Target, a CENP-V/GFA domain-containing protein from Mytilinidiales: MSAEPADATPTHAGSCHCGHVTYTGGFDLAAGHIVKCNCSICHKKGYFLLSPTSTPSFSLLTPSSESELADYQFAKKLIHHYACPKCSTSVYISGFFGMGKKEIPFMAVMANTLDRRLDGEPPEDLRKVKIKYIDGRHDQLELLDEPFPGGAW

Starting binder: AKSAEEIVREYYDDFKEFMRDVFKDDDDHDDDDDEDDDEDYDDDDGDDARDQYAAMAVPFAIYLEQILEQLEA

Computed backbone of the complex, before any changes:
């Protein structure tokens, strides 16, 4: 019964521009949304963040270990900002935060690195995927449907 | 039964406590005598702390929205 608390089945494959980094993961672009945040790192890297339907559905296929990726961290190093070491494409972020005594893992890919669906259907049109916005610079922790004044900047 | 607003506030409080605890060691670090600190210079708590906090808004906000969607289903 509890056999499926989270669906770990991948649905999409993605990669960096040069093909050195490849991954699969489960994503639901119709029900989900891309997040844009105005915090400094997200703004400077131009992130289009898309979380998998469940973290276990994500697999880095190449290279075989995250230790071979470019890994930028700052401050308390709570987030890995992973990119291809050869072509510099930002590919995904990961980390964890605490909620009481629990650790909550998170990760999100850059939606613009998705290449194809594994079920053979045509890829989704990213122009039609919902985008939500968060004002990380001002401690606004709610996702909103509209950009903020001064938003991306 | 808790309202969605109460649940949101509790999750925000826990997240803020986590972030405060993560940065508490830097602020209290000097209690160890300076042994001379050649401390690493991670340094400017103001800018780095704010940038770290701002970058965590995304994962936290996504998590909170998932929790609220589960409660509404």
């Amino acid at each position: 019964m509890s056999a499926e608390p989270a669906d770990a089945t991948p649905t999409h494959a993605g990669s960096c521009h040069c093909g050195h980094v490849t991954y699969t993961g489960g994503f639901d672009l119709a029900a989900g949304h891309i997040v844009k945040c105005n915090c400094s790192i997200c703004h400077k890297k131009g992130y289009f963040l898309l979380s998998p339907t469940s973290t276990p559905s994500f697999s880095l296929l190449t290279p075989s270990s995250e230790s071979e990726l470019a890994d930028y961290q700052f401050a308390k190093k709570l987030i890995h900002h992973y990119a291809c070491p050869k072509c510099s494409t930002s590919v995904y972020i990961s980390g964890f935060f605490g909620m009481g005594k629990k650790e909550i893992p998170f990760m999100a890919v850059m939606a613009n690195t998705l290449d194809r669906r594994l079920d053979g259907e045509p890829p989704e049109d990213l122009r039609k995927v919902k985008i939500k916005y968060i004002d990380g610079r001002h401690d606004q922790l709610e996702l909103l449907d509209e950009p903020f004044p001064g938003g991306a900047w | 039964a808790k309202s969605a607003e109460e649940i949101v506030r509790e999750y925000y409080d826990d997240f803020k406590e986590f972030m405060r605890d993560v940065f508490k060691d830097d602020d209290d670090h000097d209690d160890d005598d300076d042994e001379d600190d050649d401390e690493d210079y991670d340094d400017d708590d103001g800018d780095d702390a704010r940038d770290q906090y701002a970058a965590m808004a995304v994962p936290f906000a996504i998590y909170l929205e998932q929790i609220l969607e589960q409660l509404e289903a």

None of these binders was made or assayed, so every structure and every effect on binding below is a prediction.

## Step 1: P59L and E65T

Substituting P59L and E65T in the starting binder, the first template, gave a large predicted loss. In the binder's second helix, P59 had rested against target F97 and F106, while E65 had hydrogen-bonded to target H33, formed a salt bridge with K132 and touched L143. The variant could not be placed reliably on the target. Leucine may have crowded the aromatic rings, and threonine lacks glutamate's charge and reach, but the two effects were not separated.

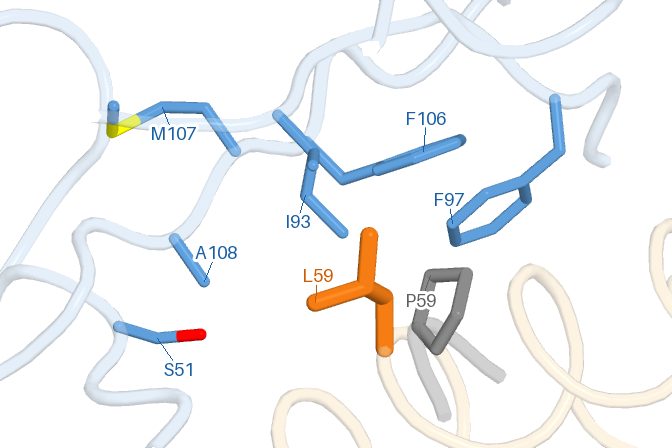
P59L near target F97 and F106, with the old side chain gray, the new one orange and target residues blue. In every panel, a dashed line is a polar contact in that particular model; the text goes by what most predictions agree on, which may be fewer bonds.

## Step 2: D51I

With D51I, the modelled interaction became much weaker. Binder D51, in the second helix, had lain against target F74. A hydrophobic residue might seem a better partner for that ring, yet no dependable bound structure emerged. The aspartate's contact alone did not explain so large a loss.

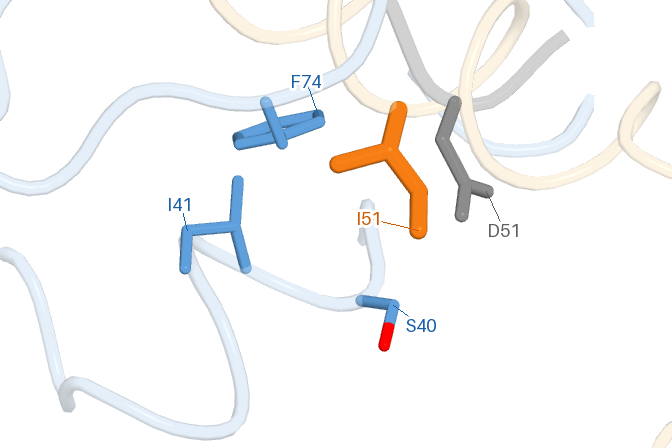
D51I beside target S40, I41 and F74.

## Step 3: P59V and F60L

P59V and F60L together brought a large predicted loss. Binder P59 had met target F97 and F106, and the neighboring F60 had reached target F97, M99 and L141. The variant's position on the target was uncertain. Both replacements were hydrophobic, which suggested that this patch also required particular shapes.

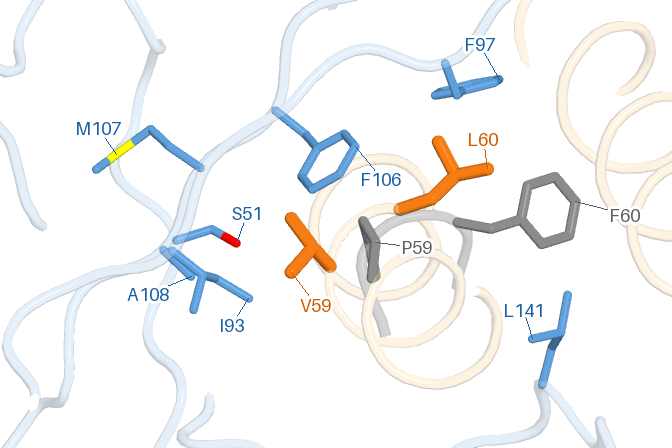
P59V and F60L with target F97, F106 and L141.

## Step 4: D48L

D48L strengthened the modelled interaction and became the template. Early in the binder's second helix, D48 had touched target A75. The leucine lay against target F74 instead, and binder Q52 also gained contact with that ring. Covering an aromatic surface with a nonpolar side chain plausibly accounted for the gain.

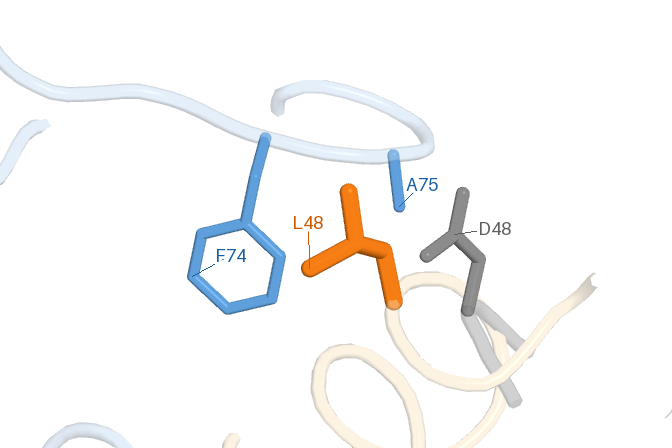
D48L next to target F74 and A75.

## Step 5: F18I and F23M

Combining F18I and F23M weakened the modelled interaction sharply. Both residues belonged to the binder's first helix, where F18 had covered target F97 and G98, and F23 had leaned on target K76. No trustworthy complex was obtained. Flat rings may have fitted these surfaces better than branched or flexible chains, although either substitution could have been responsible.

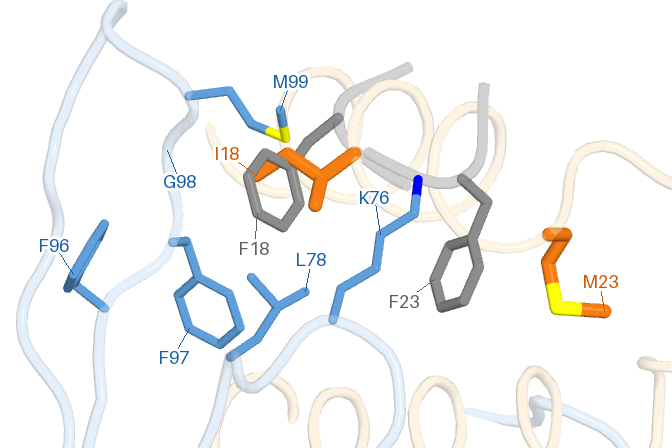
F18I and F23M among target K76, L78, F97 and G98.

## Step 6: Y11F

Y11F produced a predicted loss. In the binder's first helix, the phenylalanine touched target M99 just as the tyrosine had, but binder F60 lost contact with target F97. Removing the hydroxyl may have shifted the nearby packing. Since the tyrosine had shown no hydrogen bond to the target, the cause remained unclear.

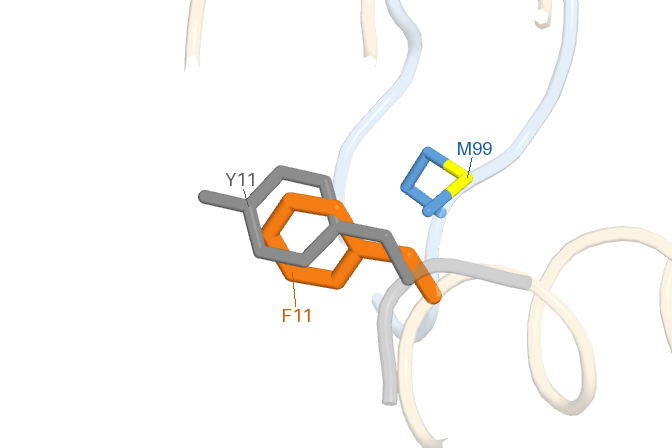
Y11F against target M99.

## Step 7: F23K

A large predicted loss followed F23K. The ring of binder F23 had lain along target K76, and with lysine in its place there was no reliable binding arrangement. The substitution removed an aromatic surface and put a positive charge near another one. Loss of the ring, shared with F23M in step 5, was a plausible common cause.

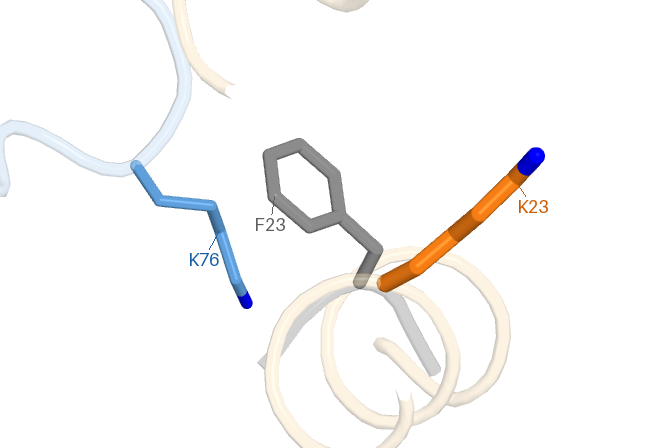
F23K alongside target K76.

## Step 8: F60L

On its own, F60L made the modelled interaction far weaker. Binder F60 had spanned target F97, M99 and L141, whereas the leucine variant found no well-defined position on the target. The smaller side chain probably could not fill the same hydrophobic space. F60L might therefore have been enough to explain step 3, leaving the effect of P59V unknown.

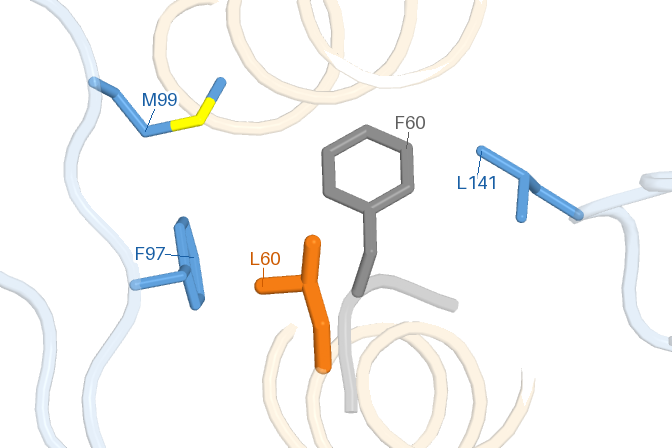
F60L among target F97, M99 and L141.

## Step 9: M56L

M56L led to a large predicted loss. From the binder's second helix, M56 had nestled against target L78, I79 and F97. With leucine, the complex could not be modelled with confidence. The two residues are similar in size and hydrophobicity, so methionine's longer, unbranched chain may have been what let it fit.

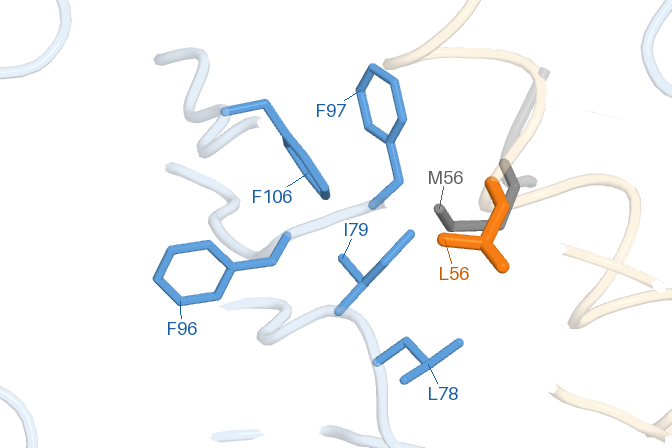
M56L near target L78, I79 and F97.

## Step 10: P59G and E65G

The modelled interaction got weaker with P59G and E65G, though a bound structure was retained. Binder G59 only grazed target F97 and F106, which proline had covered. G65 kept no lasting contact, giving up the glutamate's interactions with target H33, K132 and L143.

Elsewhere, binder F18, R50 and D51 picked up target F96, R137 and C39, respectively, while binder Q52 left target F74 and binder A57 left target I134. The loss was milder than in step 1, perhaps because an empty space at position 59 was easier to tolerate than extra bulk, but position 65 differed too.

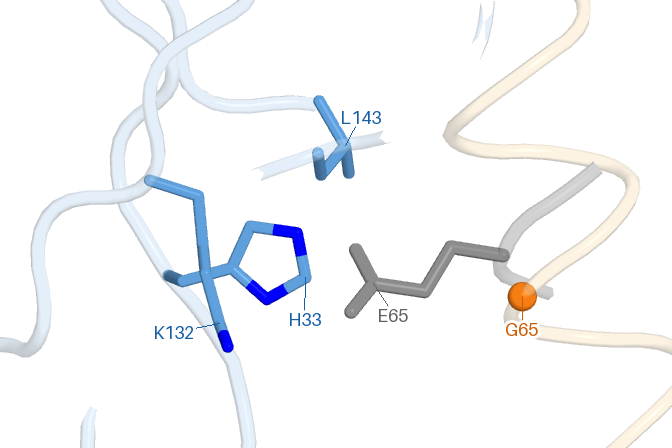
E65G with target H33, K132 and L143.

## Step 11: F18V and D26Y

Pairing F18V with D26Y resulted in a large predicted loss. In the binder's first helix, F18 had sat over target F97 and G98, and D26 had formed a salt bridge with target K76. The variant could not be positioned with any certainty. Valine offered much less surface than phenylalanine, and tyrosine removed the negative charge, so either could have contributed.

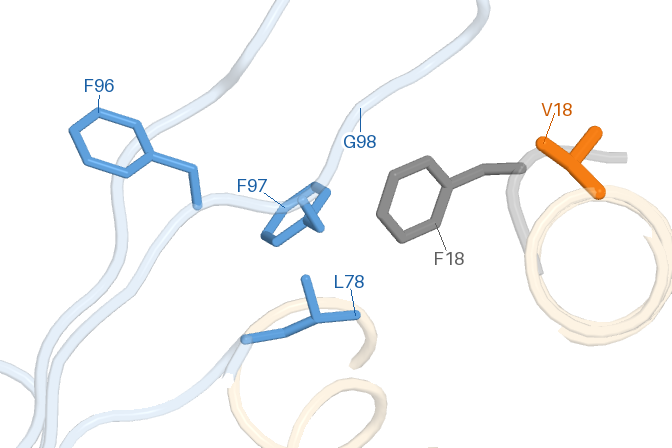
F18V near target L78, F97 and G98.

## Step 12: D51S

D51S greatly weakened the modelled interaction. Serine replaced the binder aspartate beside target F74, and again no credible complex emerged. With both a hydrophobic and a small polar replacement faring badly, aspartate's charge or particular geometry seemed to matter, possibly for the binder's own structure. Its contact with the target did not reveal why.

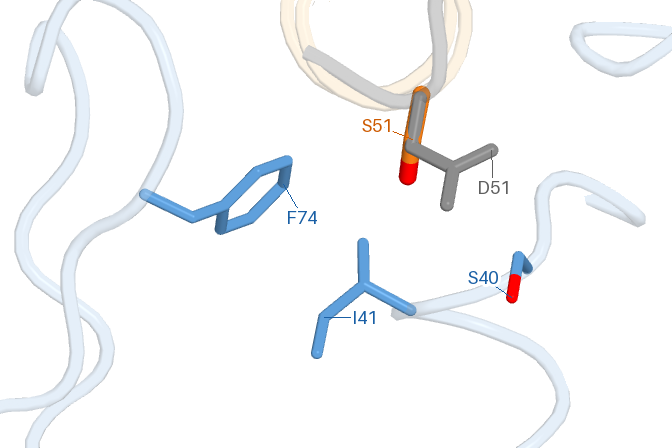
D51S beside target S40, I41 and F74.

## Step 13: D26Y and A61Q

D26Y and A61Q gave a predicted gain, and both entered the template. Binder Y26 only brushed target K76, giving up the aspartate's salt bridge. In the second helix, binder A61 had touched only target L143. The longer glutamine kept that contact, reached target I134 and hydrogen-bonded to the backbone of target L141.

Binder Y11, P59 and I62 also gained contacts with target F97, I79 and F106, respectively. Meanwhile, binder A57 lost target I134, and binder F60 lost target F97 and M99. The glutamine's hydrogen bond was an attractive explanation, but neither substitution was tried alone. The presence of D26Y here also pointed toward F18V as the likelier problem in step 11.

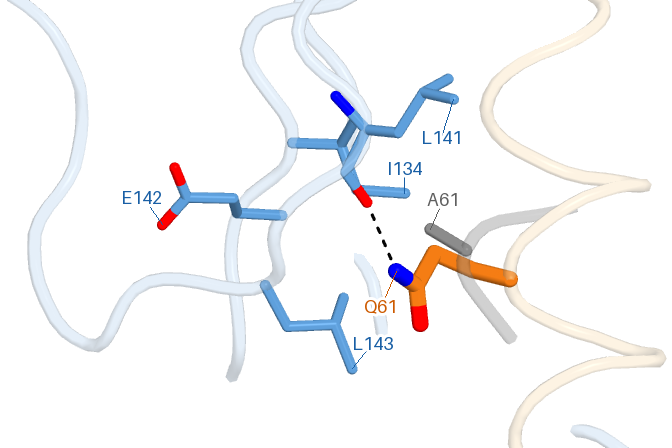
A61Q with target I134, L141 and L143.

## Step 14: Y53L and Q66L

Introducing Y53L and Q66L into the binder's second helix caused a large predicted loss. Binder L53 still touched target D139, as the tyrosine had. Binder Q66 had hydrogen-bonded to target T55, whereas leucine could make no such bond and hardly reached target P52 and T53. Both substitutions removed a polar group near a polar target residue, which may explain the result, but their shares were unknown.

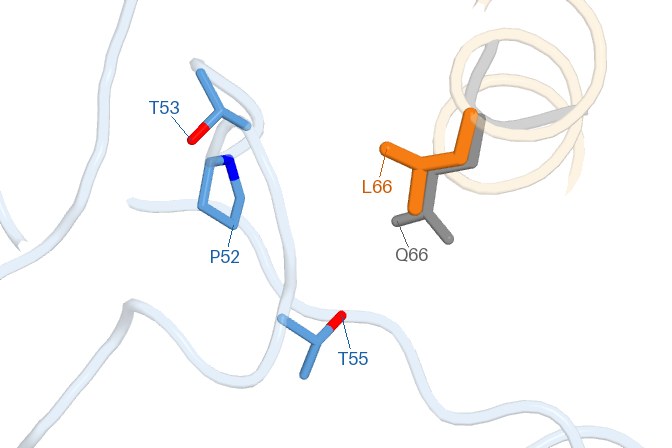
Q66L near target P52, T53 and T55.

## Step 15: F18Y

With F18Y, the modelled interaction was weaker. The tyrosine kept the phenylalanine's contacts with target F97 and G98 but not with L78, and binder Y11 lost target F97. New contacts from binder Q61, Y63 and E65 to target L141, M99 and L143, respectively, did not compensate. The hydroxyl may have displaced the ring in its nonpolar setting. Together with the paired isoleucine and valine variants, this suggested a preference for an unmodified phenyl ring.

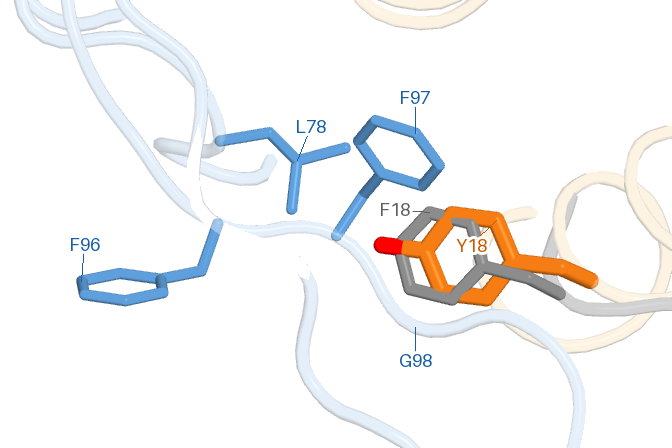
F18Y against target L78, F97 and G98.

## Step 16: Y63V and E69K

Y63V and E69K made the modelled interaction stronger and were carried into the template. Toward the end of the binder's second helix, V63 preserved the tyrosine's contacts with target F97 and I104, and binder I62 newly reached target A108. Binder E69 had scarcely touched target T53, and K69 was similarly marginal beside target P52 and T53. The smaller valine may have let the helix settle closer, though the charge reversal could also have helped.

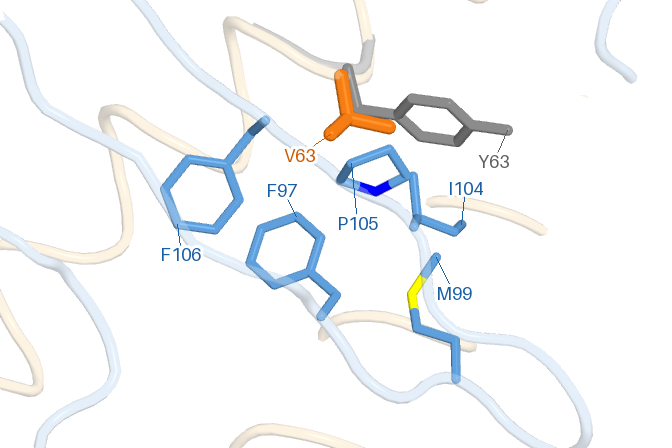
Y63V beside target F97, M99 and I104.

## Step 17: D14L

D14L left the modelled interaction essentially unchanged, and the template kept its aspartate. Both side chains touched target M99 from the binder's first helix. Unlike D48L, this exchange of charge for hydrophobic surface brought no new contact, which may be why it offered no advantage.

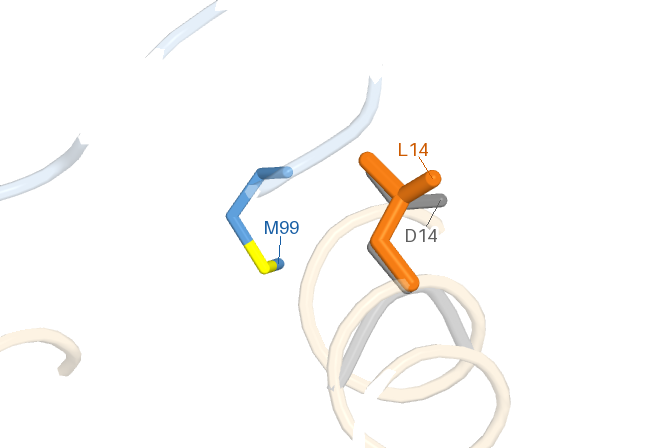
D14L next to target M99.

## Step 18: A55P

A55P incurred a large predicted loss. Binder A55 had made only glancing contact with target C39, I41 and I79, yet the proline variant had no reliable placement on the target. Proline lacks a backbone amide hydrogen and may have distorted the second helix between the contacting residues Q52 and M56. The existing proline at position 59 was thus no guide to tolerance one turn earlier.

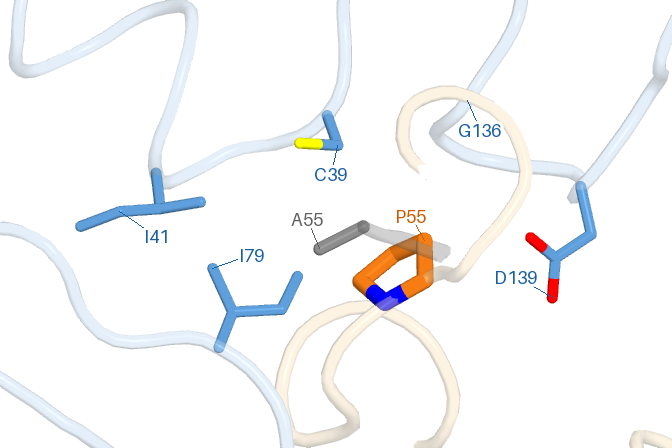
A55P near target C39, I41 and I79.

## The resulting design

The best design was the template from step 16. It carried D26Y, D48L, A61Q, Y63V and E69K, and showed a large predicted gain over the starting binder, with a confidently modelled interface.

Final binder: AKSAEEIVREYYDDFKEFMRDVFKDYDDHDDDDDEDDDEDYDDDDGDLARDQYAAMAVPFQIVLEQILKQLEA

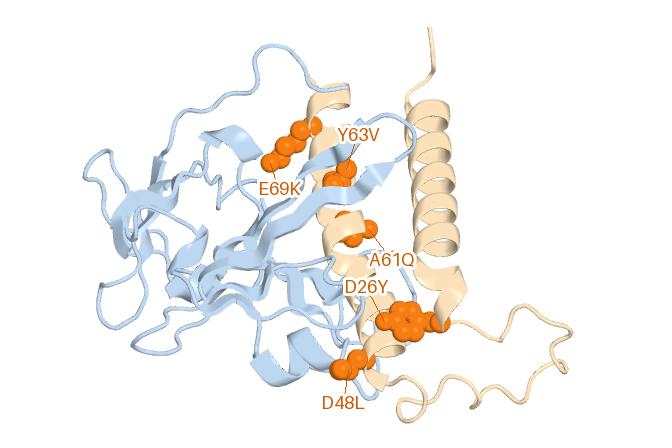
The final complex, with the target pale blue, the binder pale orange and side chains that differ from the start as orange spheres.

## What the predictions favored

The predictions favored closely fitted hydrophobic side chains over target L78, I79, F97, F106 and L141. On the binder, that meant phenylalanine at 18 and 60, flexible methionine at 56 and, less certainly, proline at 59, which was never replaced alone. Binder F23 suited target K76 and L78, leucine at 48 suited target F74, and tyrosine was preferred to phenylalanine at 11, beside target M99. A small valine at 63 sufficed against target F97 and I104, while position 14 accepted aspartate or leucine.

Around this core, the models favored polar side chains able to reach hydrogen-bonding partners. Binder Q52 engaged the backbone of target K77 and L78, Q61 the backbone of target L141, and Q66 target T55, while binder R50 paired with target D139. The evidence for Q61 and Q66 came from paired substitutions, and Q52 and R50 were never varied.

The computed losses argued against replacing binder D51, removing the rings at 18, 23 or 60, adding a hydroxyl at 18, branching the side chain at 56, or placing proline at 55 or lysine at 23. Added hydrophobicity was not enough in itself: the favored side chains matched the shape and polarity of their own patch of the target.